User: The target is ferrous iron transport protein A from an Actinomycetes bacterium.

Target sequence: MTISIGSRVKVRRDPDFGPGPWPAEPTATVIGPPQVVEGRNGALTTYWVEFDEPQTDADGDGPYATSQVLEKYLELEGA

Starting nanobody, numbered sequentially: EVQLVESGGGLVQAGGSLGLSCSASGLTFSIYNFGWYRQAPGKQREFVARIFGELAIVYADTVKGRFTISRDNAKNTVYLQMNSLKPEDTAVYYCSSSRGGLERYWGQGTLVTVSS

In silico complex, binder last:
């Protein structure tokens, strides 16, 4: 399934990974088409999103206005 | 003992491409975030790209669209592919790993020189 540009999403953390970069699970807007990131163990589908509020990560780096996020961590709002 | 070892640096002409690698040992690779930072002579270290587990990737605006970070969990290696290189990209590039504000490790760096 392809997520459309302009879609509203929540960026979920991975409970098995710990707090992740964004503990608040921020809301964002999808700003680009799906892109595949190639790893040596397989392809991963990602989307660029723009956060409603720029995000500082758990290490204190940022703020980041945008991020490329793995599809499985994007929750469509209103779905 | 945690060790991060960067490789792939060198001299390249502007407009060229270069791939950097960071081999990690002494940590459970799959639960760490990784990033690339760079420091030009006389300047502060600056963020280039970060990969947060298998969740997210961020880039500095100055490299977005030209650089790509990736990871290979089977090889315990993080990569930075740098395309369309500019003289302004000249710096020592450092690999860093972290676990959400708890632990932060740095490699020794690899020099990238981009000539015009």
């Amino acid at each position: 399934m392809t997520i459309s540009i302009g879609s509203r999403v929540k960026v979920r953390r991975d409970p098995d990974f710990g707090p992740g970069p964004w503990p608040a699970e921020p809301t964002a807007t999808v700003i680009g088409p799906p892109q595949v990131v190639e790893g040596r163990n397989g392809a991963l589908t990602t989307y660029w999103v723009e956060f409603d509020e720029p995000q500082t990560d758990a290490d204190g780096d940022g703020p980041y206005a945008t991020s490329q996020v793995l599809e499985k961590y994007l929750e469509l709002e209103g779905a | 003992e945690v060790q991060l070892v960067e490789s792939g640096g060198g001299l390249v002409q502007a407009g060229g491409s270069l791939g950097l690698s960071c081999s990690a040992s002494g940590l459970t690779f799959s639960i760490y975030n990784f990033g690339w930072y760079r420091q030009a002579p006389g300047k502060q270290r600056e963020f280039v790209a970060r990969i947060f587990g298998e969740l997210a990737i961020v880039y500095a605006d100055t490299v977005k669209g030209r650089f790509t970070i990736s990871r290979d969990n089977a090889k315990n290696t993080v990569y930075l592919q740098m395309n369309s290189l500019k003289p302004e990209d000249t710096a020592v590039y450092y690999c860093s790993s972290s676990r959400g504000g708890l632990e932060r490790y740095w490699g020794q760096g690899t020099l990238v020189t981009v000539s015009s």

Every structure and every effect on binding here comes from computation rather than experiment.

What does Leu55→Trp/Val58→Phe do? In CDR2, Leu55 touches the target's Pro21, Tyr73 and Leu70 backbone, while Val58 rests against its Trp22, Tyr64 and Ser67.

Model: Predicted affinity falls sharply, and no reliable binding pose emerges. Both side chains grow considerably, so crowding is plausible, though either could be responsible.

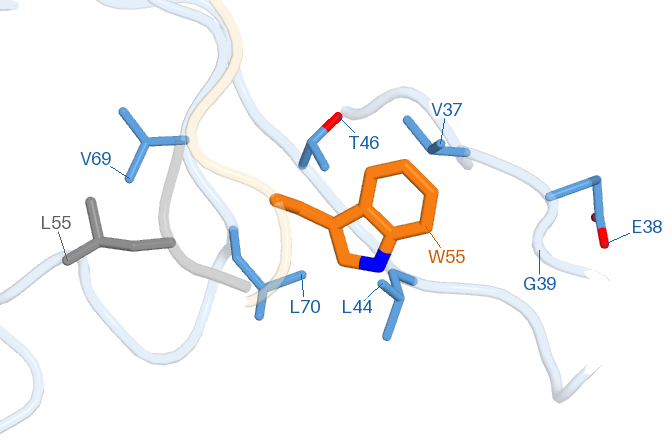
Leu55→Trp overlaid on the earlier pose near target Val37, Leu44 and Leu70, with the old side chain gray, the new one orange and target residues blue. The close-ups each come from a single predicted structure, whose polar contacts are dashed; the discussion ignores those that don't recur across predictions.

User: And Ile57→Leu? This CDR2 residue hydrogen-bonds through its backbone to the target's Ser67 and Gln68, and packs against Gln68.

Model: It underperforms in silico. Those contacts survive, but the binder's Phe52 loses target Trp22 as Ala56 gains target Pro21. Isoleucine's branching may better suit this strand-like pairing.

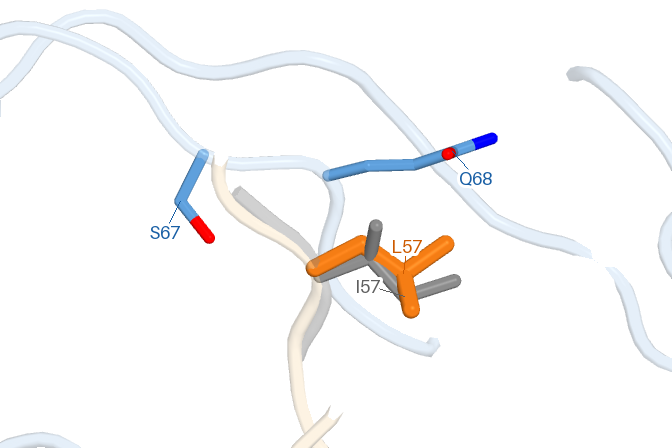
Ile57→Leu beside target Ser67 and Gln68.

User: What about Arg50→Asn/Val58→Met? Arg50, in CDR2, forms salt bridges with the target's Asp57, Asp59 and Asp61, and Val58 sits against its Trp22, Tyr64 and Ser67.

Model: The predicted effect is strongly negative, with no trustworthy pose. Short, neutral asparagine cannot offset three negative charges, although methionine may also fit poorly.

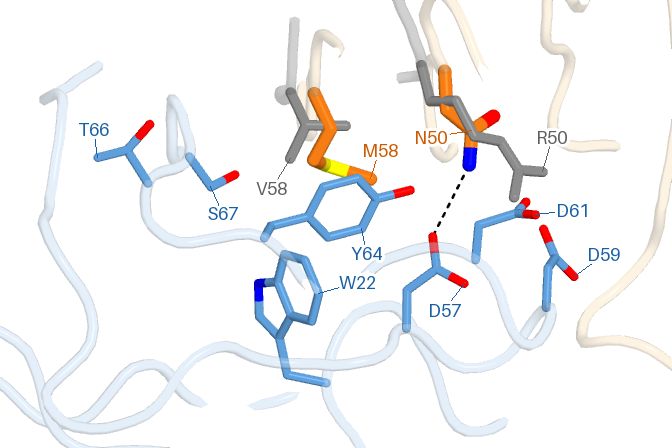
Arg50→Asn/Val58→Met among target Trp22, Asp57, Asp59, Asp61 and Tyr64.

User: How does Ile31→Phe/Gly101→Tyr fare? Ile31 in CDR1 grazes target Phe17, and the backbone of Gly101 in CDR3 hydrogen-bonds to target Asp59.

Model: Predicted affinity decreases. Phe31 finds no lasting contact, and Tyr101 lies against the target's Ala58 and Asp59 without the hydrogen bond, possibly a poor trade on an acidic loop.

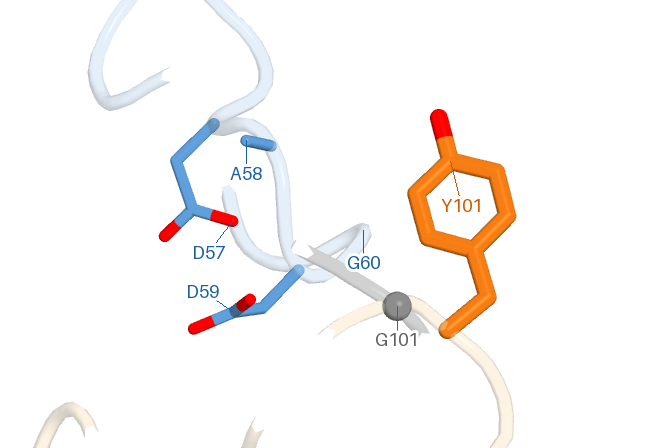
Gly101→Tyr near target Ala58 and Asp59.

User: And Arg50→Lys/Gly100→Ala? Arg50 pairs with the three target aspartates, while Gly100 in CDR3 brushes target Ala58 and Asp59.

Model: This mutant outperforms the starting design in silico and becomes the incumbent. Lys50 keeps all three salt bridges, Ala100 also brushes target Pro19, and the binder's Glu54 gains a salt bridge to target Arg40. Lysine may fit the cluster better, or alanine may steady CDR3.

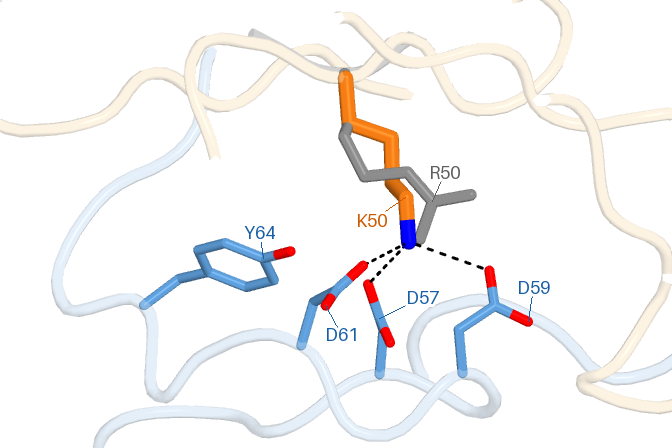
Arg50→Lys with target Asp57, Asp59 and Asp61.

User: What happens with Ala56→Thr/Ile57→Val? Ala56 in CDR2 lightly touches the target's Trp22 and Ser67 to Val69, and Ile57 bonds to its Ser67 and Gln68.

Model: Predicted affinity is lower than the incumbent's. Val57 keeps those bonds, and Thr56 grazes more residues. The binder's Leu55 moves onto target Val37, Leu44 and Leu70, giving up Pro21 and its backbone bond to Leu70, which may be costly.

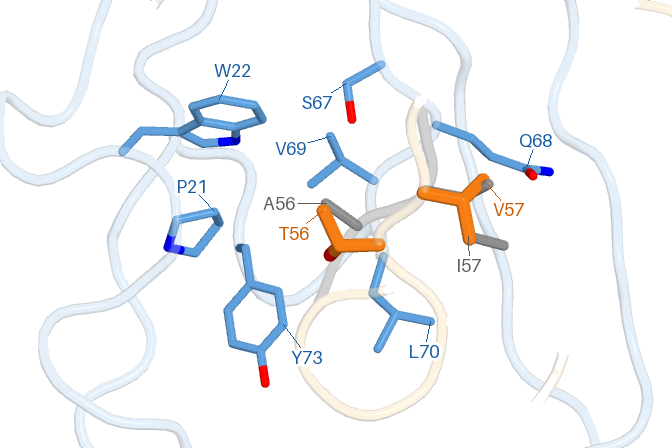
Ala56→Thr/Ile57→Val near target Pro21, Trp22, Ser67 and Gln68.

User: How about Tyr32→Met in CDR1 with Gly53→Trp in CDR2? Both existing residues only skim target Phe17.

Model: Predicted affinity is essentially unchanged, so the incumbent stays. Met32 makes no persistent contact, whereas Trp53 packs against the target's Asp14, Phe17 and Tyr73. Added contact evidently need not bring a net gain.

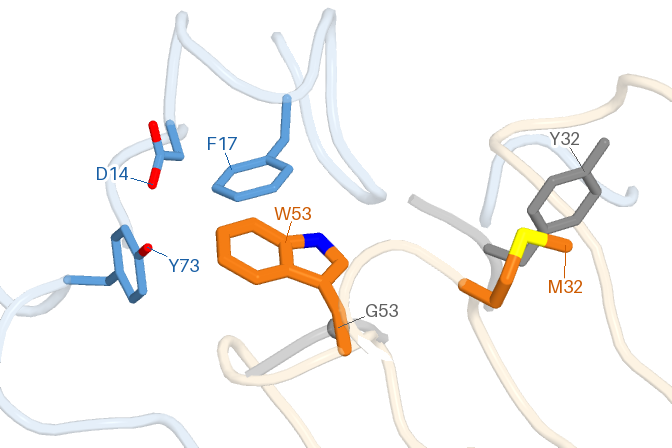
Tyr32→Met/Gly53→Trp near target Asp14, Phe17 and Tyr73.

User: What does Ile57→Val do alone, at the backbone pairing with target Ser67 and Gln68?

Model: The predicted effect is negative. Val57 preserves the pairing and packs against Gln68, but the binder's Glu54 loses its hold on target Arg40. Valine branches like isoleucine, so size probably matters too. This mutation could account for the earlier result with Thr56.

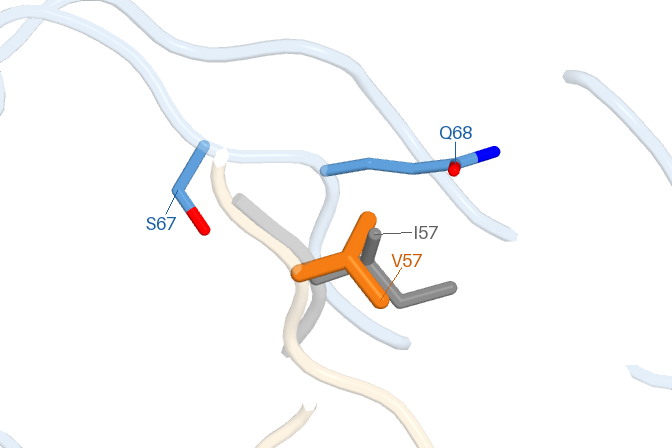
Ile57→Val beside target Ser67 and Gln68.

User: And Tyr59→Leu, where CDR2 leans on target Trp48?

Model: Predicted affinity increases, making this the incumbent. Leu59 still packs against Trp48. Elsewhere, the binder's Asn33 and Ala100 gain hydrogen bonds to target Asp59 and Ser98 packs against it, while Tyr37 loses its bond to target Asp61. A smaller hydrophobic side chain may let the nanobody settle differently.

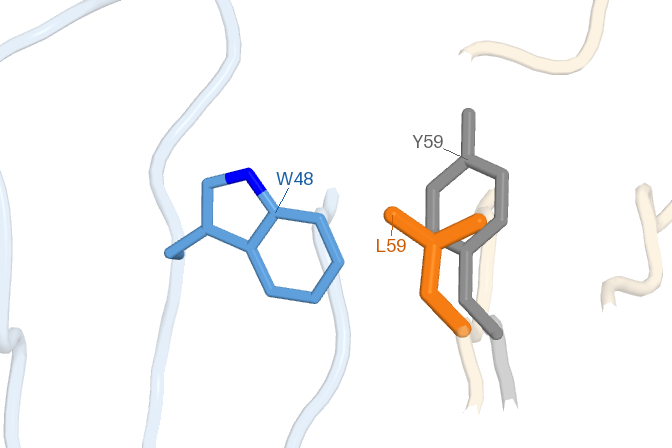
Tyr59→Leu against target Trp48.

User: What about Phe52→Leu/Ala56→Thr? Phe52 in CDR2 contacts the target's Pro21, Trp22 and Asp57, while Ala56 makes only glancing contacts, including Pro21 and Trp22.

Model: Predicted affinity is higher, and both mutations join the incumbent. Leu52 retains Pro21 and Asp57, and Thr56 packs against Pro21 and Trp22, perhaps using room the ring vacates. The binder's Leu55 again shifts onto target Val37, Leu44 and Leu70 and loses its backbone bond, so that shift is not necessarily harmful.

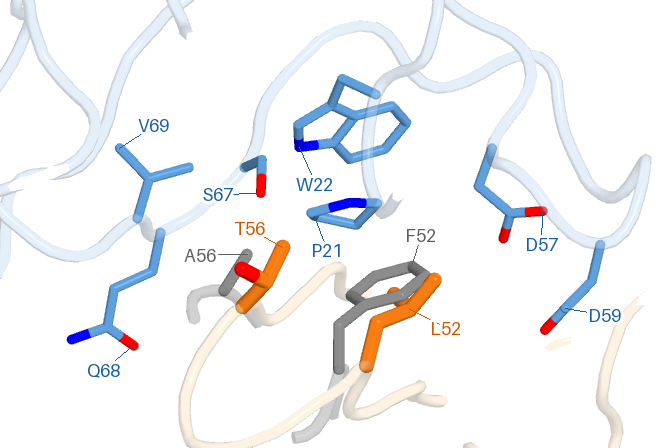
Phe52→Leu/Ala56→Thr around target Pro21, Trp22 and Asp57.

User: How does Leu59→Asn/Arg104→Phe compare? Leu59 rests on target Trp48, and Arg104 in CDR3 forms a salt bridge with target Asp61.

Model: It underperforms badly in silico. Asn59 scarcely reaches Trp48, and Phe104 merely grazes target Asp59. Losing both hydrophobic packing and a charge pair likely outweighs a new salt bridge from the binder's Glu54 to target Lys72.

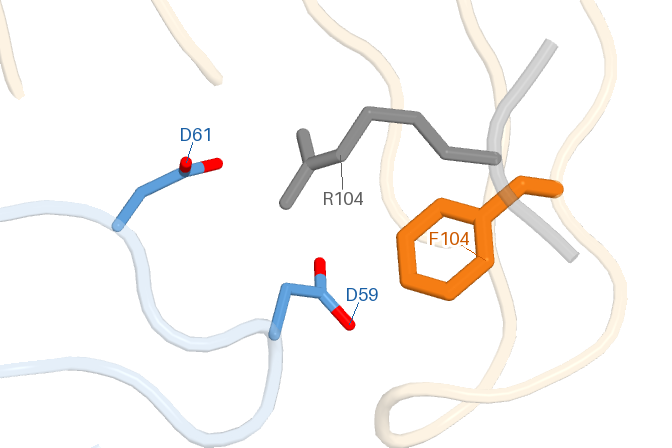
Arg104→Phe near target Asp59 and Asp61.

User: And Ile57→Asp/Leu59→Arg? These positions currently pack against target Gln68 and Trp48, respectively.

Model: Predicted affinity drops steeply, and the model cannot place the nanobody reliably. Charges are costly to bury where hydrophobic side chains sit, and aspartate also favors strand geometry less.

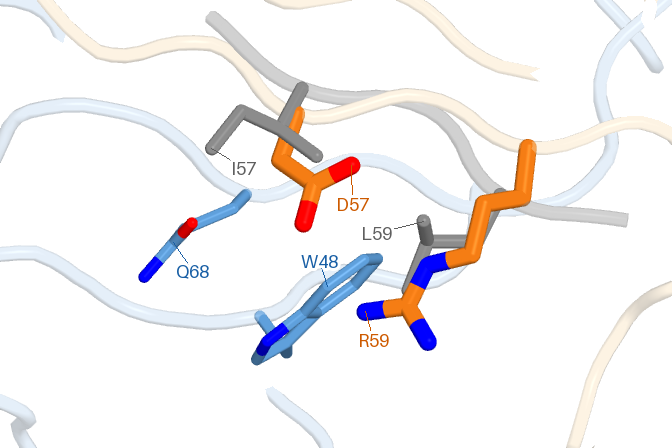
Ile57→Asp/Leu59→Arg near target Trp48 and Gln68.

User: What of Leu52→Thr/Leu55→Arg? Leu52 touches the target's Pro21 and Asp57, and Leu55 covers its Val37, Leu44 and Leu70.

Model: The predicted effect is heavily negative, leaving the pose uncertain. Arginine would bring charge onto a greasy patch near target Arg40, and threonine offers less nonpolar surface. Either could contribute.

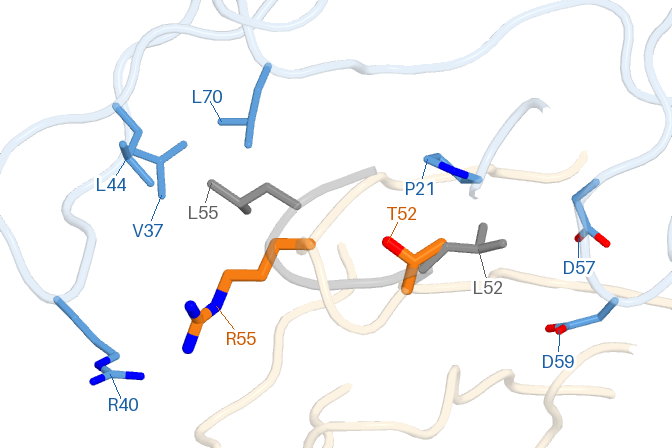
Leu52→Thr/Leu55→Arg overlaid on the earlier pose near target Pro21, Val37, Arg40, Leu44 and Leu70.

User: And Leu59→Tyr/Ser98→Gly? Leu59 contacts target Trp48, while Ser98 in CDR3 hydrogen-bonds to target Asp59 and packs against it.

Model: Predicted affinity is much lower. Tyr59 still meets Trp48, but Gly98 has no stable contact. Removing the hydroxyl while undoing a favorable mutation plausibly compounds the loss.

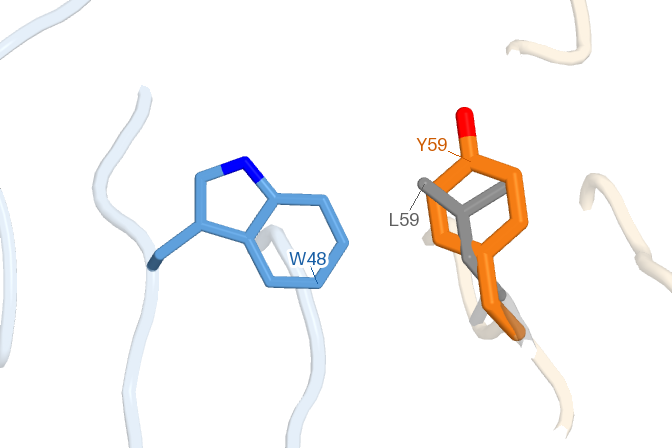
Leu59→Tyr against target Trp48.

User: What does Lys50→Asn/Ile57→Gln give? Lys50 bridges the three target aspartates, and Ile57 lies along target Ser67 and Gln68.

Model: It falls far short of the incumbent in silico, with no dependable pose. Both mutants carrying Asn50 behave this way, suggesting that the charge matters, though each includes a second mutation.

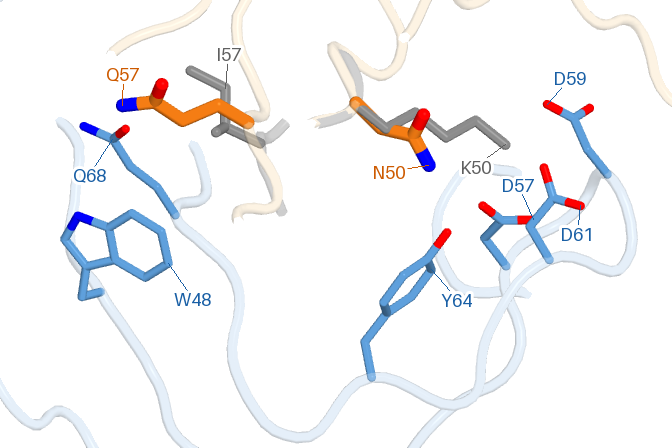
Lys50→Asn/Ile57→Gln overlaid on the earlier pose near target Asp57, Asp59, Asp61 and Gln68.

User: How about Leu52→Phe/Ala100→Gly? Leu52 meets target Pro21 and Asp57, and Ala100's backbone bonds to target Asp59.

Model: Predicted affinity decreases. The restored residues make the same contacts, so these offer no explanation. At least one of Leu52 and Ala100 appears to help, perhaps through fit or loop rigidity.

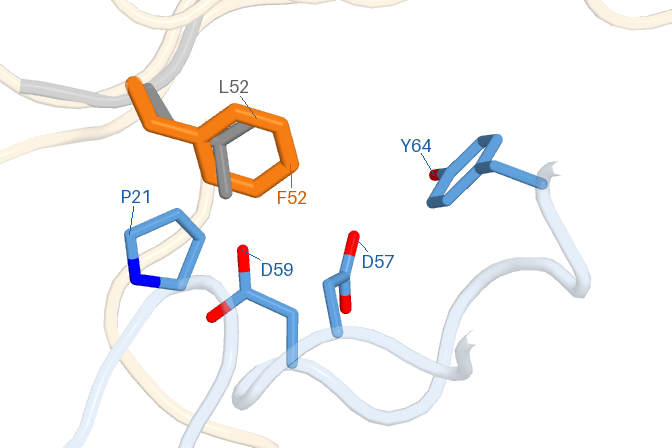
Leu52→Phe near target Pro21 and Asp57.

User: And Val58→Gln, where the binder nestles among target Trp22, Tyr64 and Ser67?

Model: The predicted effect is severely negative, and no convincing pose remains. This single mutation suggests that the aromatic pocket needs a compact hydrophobic residue, consistent with the mutants carrying the larger Phe58 and Met58.

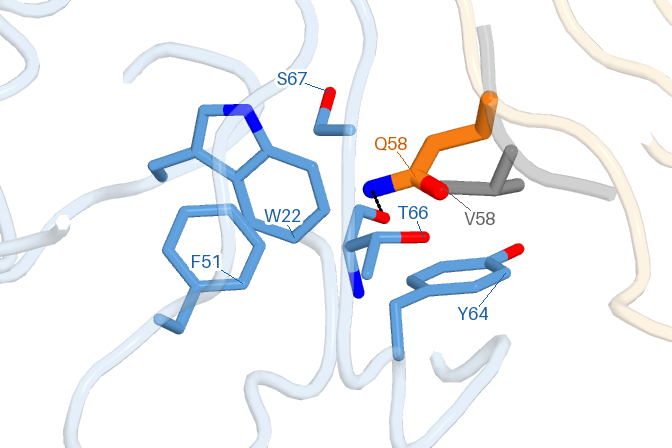
Val58→Gln among target Trp22, Tyr64 and Ser67.

User: What about Arg99→Tyr/Arg104→Lys? Arg99 in CDR3 skims target Phe17 and Asp59, and Arg104 pairs with target Asp61.

Model: This mutant underperforms in silico. Lys104 keeps the salt bridge, Tyr99 only grazes Asp59, and the binder's Gly101 gains a backbone bond to that aspartate. Less positive charge near the acidic loop may be the cost, but the contacts don't settle it.

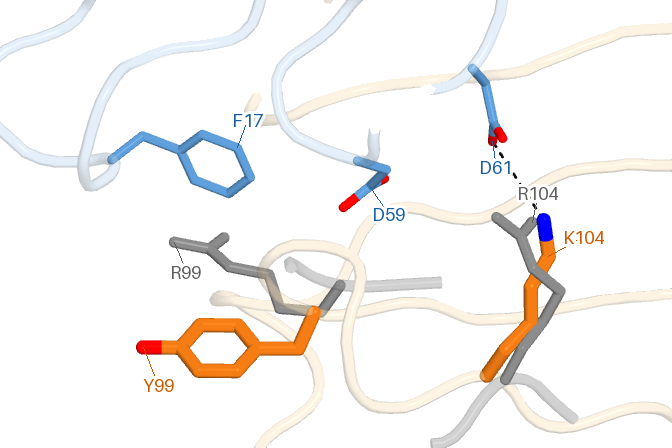
Arg99→Tyr/Arg104→Lys near target Phe17, Asp59 and Asp61.

User: What does Ser98→Gly do by itself, given the serine's hydrogen bond and packing with target Asp59?

Model: Predicted affinity is lower. Gly98 hardly touches Asp59, so the hydroxyl probably contributes. The decline is smaller than when Leu59→Tyr accompanies it, further supporting leucine there.

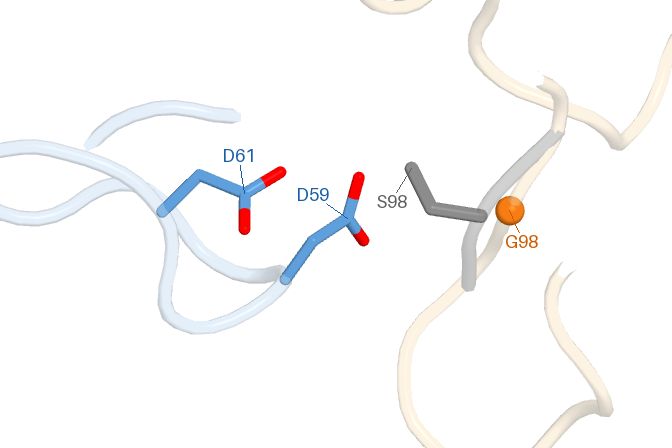
Ser98→Gly near target Asp59 and Asp61.

User: Which design comes out best overall?

Model: The incumbent carrying Arg50→Lys/Phe52→Leu/Ala56→Thr/Tyr59→Leu/Gly100→Ala. Its predicted affinity is far higher than the starting design's, and its interface is modelled with confidence.

Final sequence: EVQLVESGGGLVQAGGSLGLSCSASGLTFSIYNFGWYRQAPGKQREFVAKILGELTIVLADTVKGRFTISRDNAKNTVYLQMNSLKPEDTAVYYCSSSRAGLERYWGQGTLVTVSS

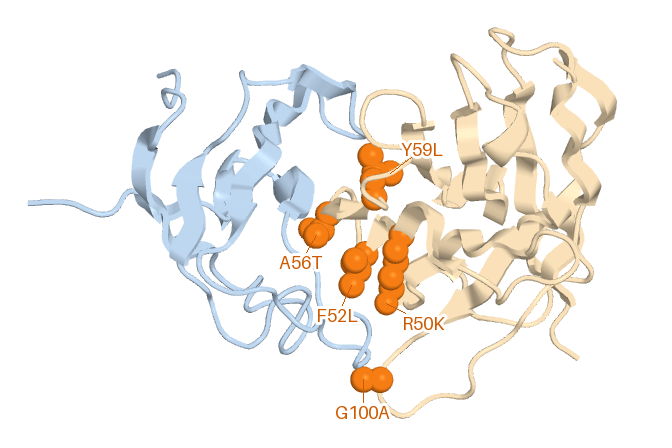
The whole final complex, with the target pale blue, the binder pale orange and side chains that differ from the start as orange spheres.

User: What does this target want from a binder?

Model: The predictions favor positive charge and hydrogen-bond donors facing the target's Asp57, Asp59 and Asp61. The binder's Lys50 reaches all three, Arg104 pairs with Asp61, and Asn33, Ser98 and the Ala100 backbone bond to Asp59.

Along CDR2, they favor modestly sized, mostly hydrophobic side chains. Leu52 and Thr56 together cover the target's Pro21 and Trp22, and Leu55 covers its Val37, Leu44 and Leu70. Ile57 pairs with target Gln68, Val58 fits between target Trp22 and Tyr64, and Leu59 rests on target Trp48. From the framework, Phe47 packs against target Tyr64 and Lys64 bonds to target Thr66.

Single mutations argue against leucine or valine at binder position 57, glutamine at 58 and glycine at 98. Paired mutations suggest, less certainly, avoiding bulk at 55 and 58, charge at 55, 57 and 59, and any loss of positive charge facing the acidic loop.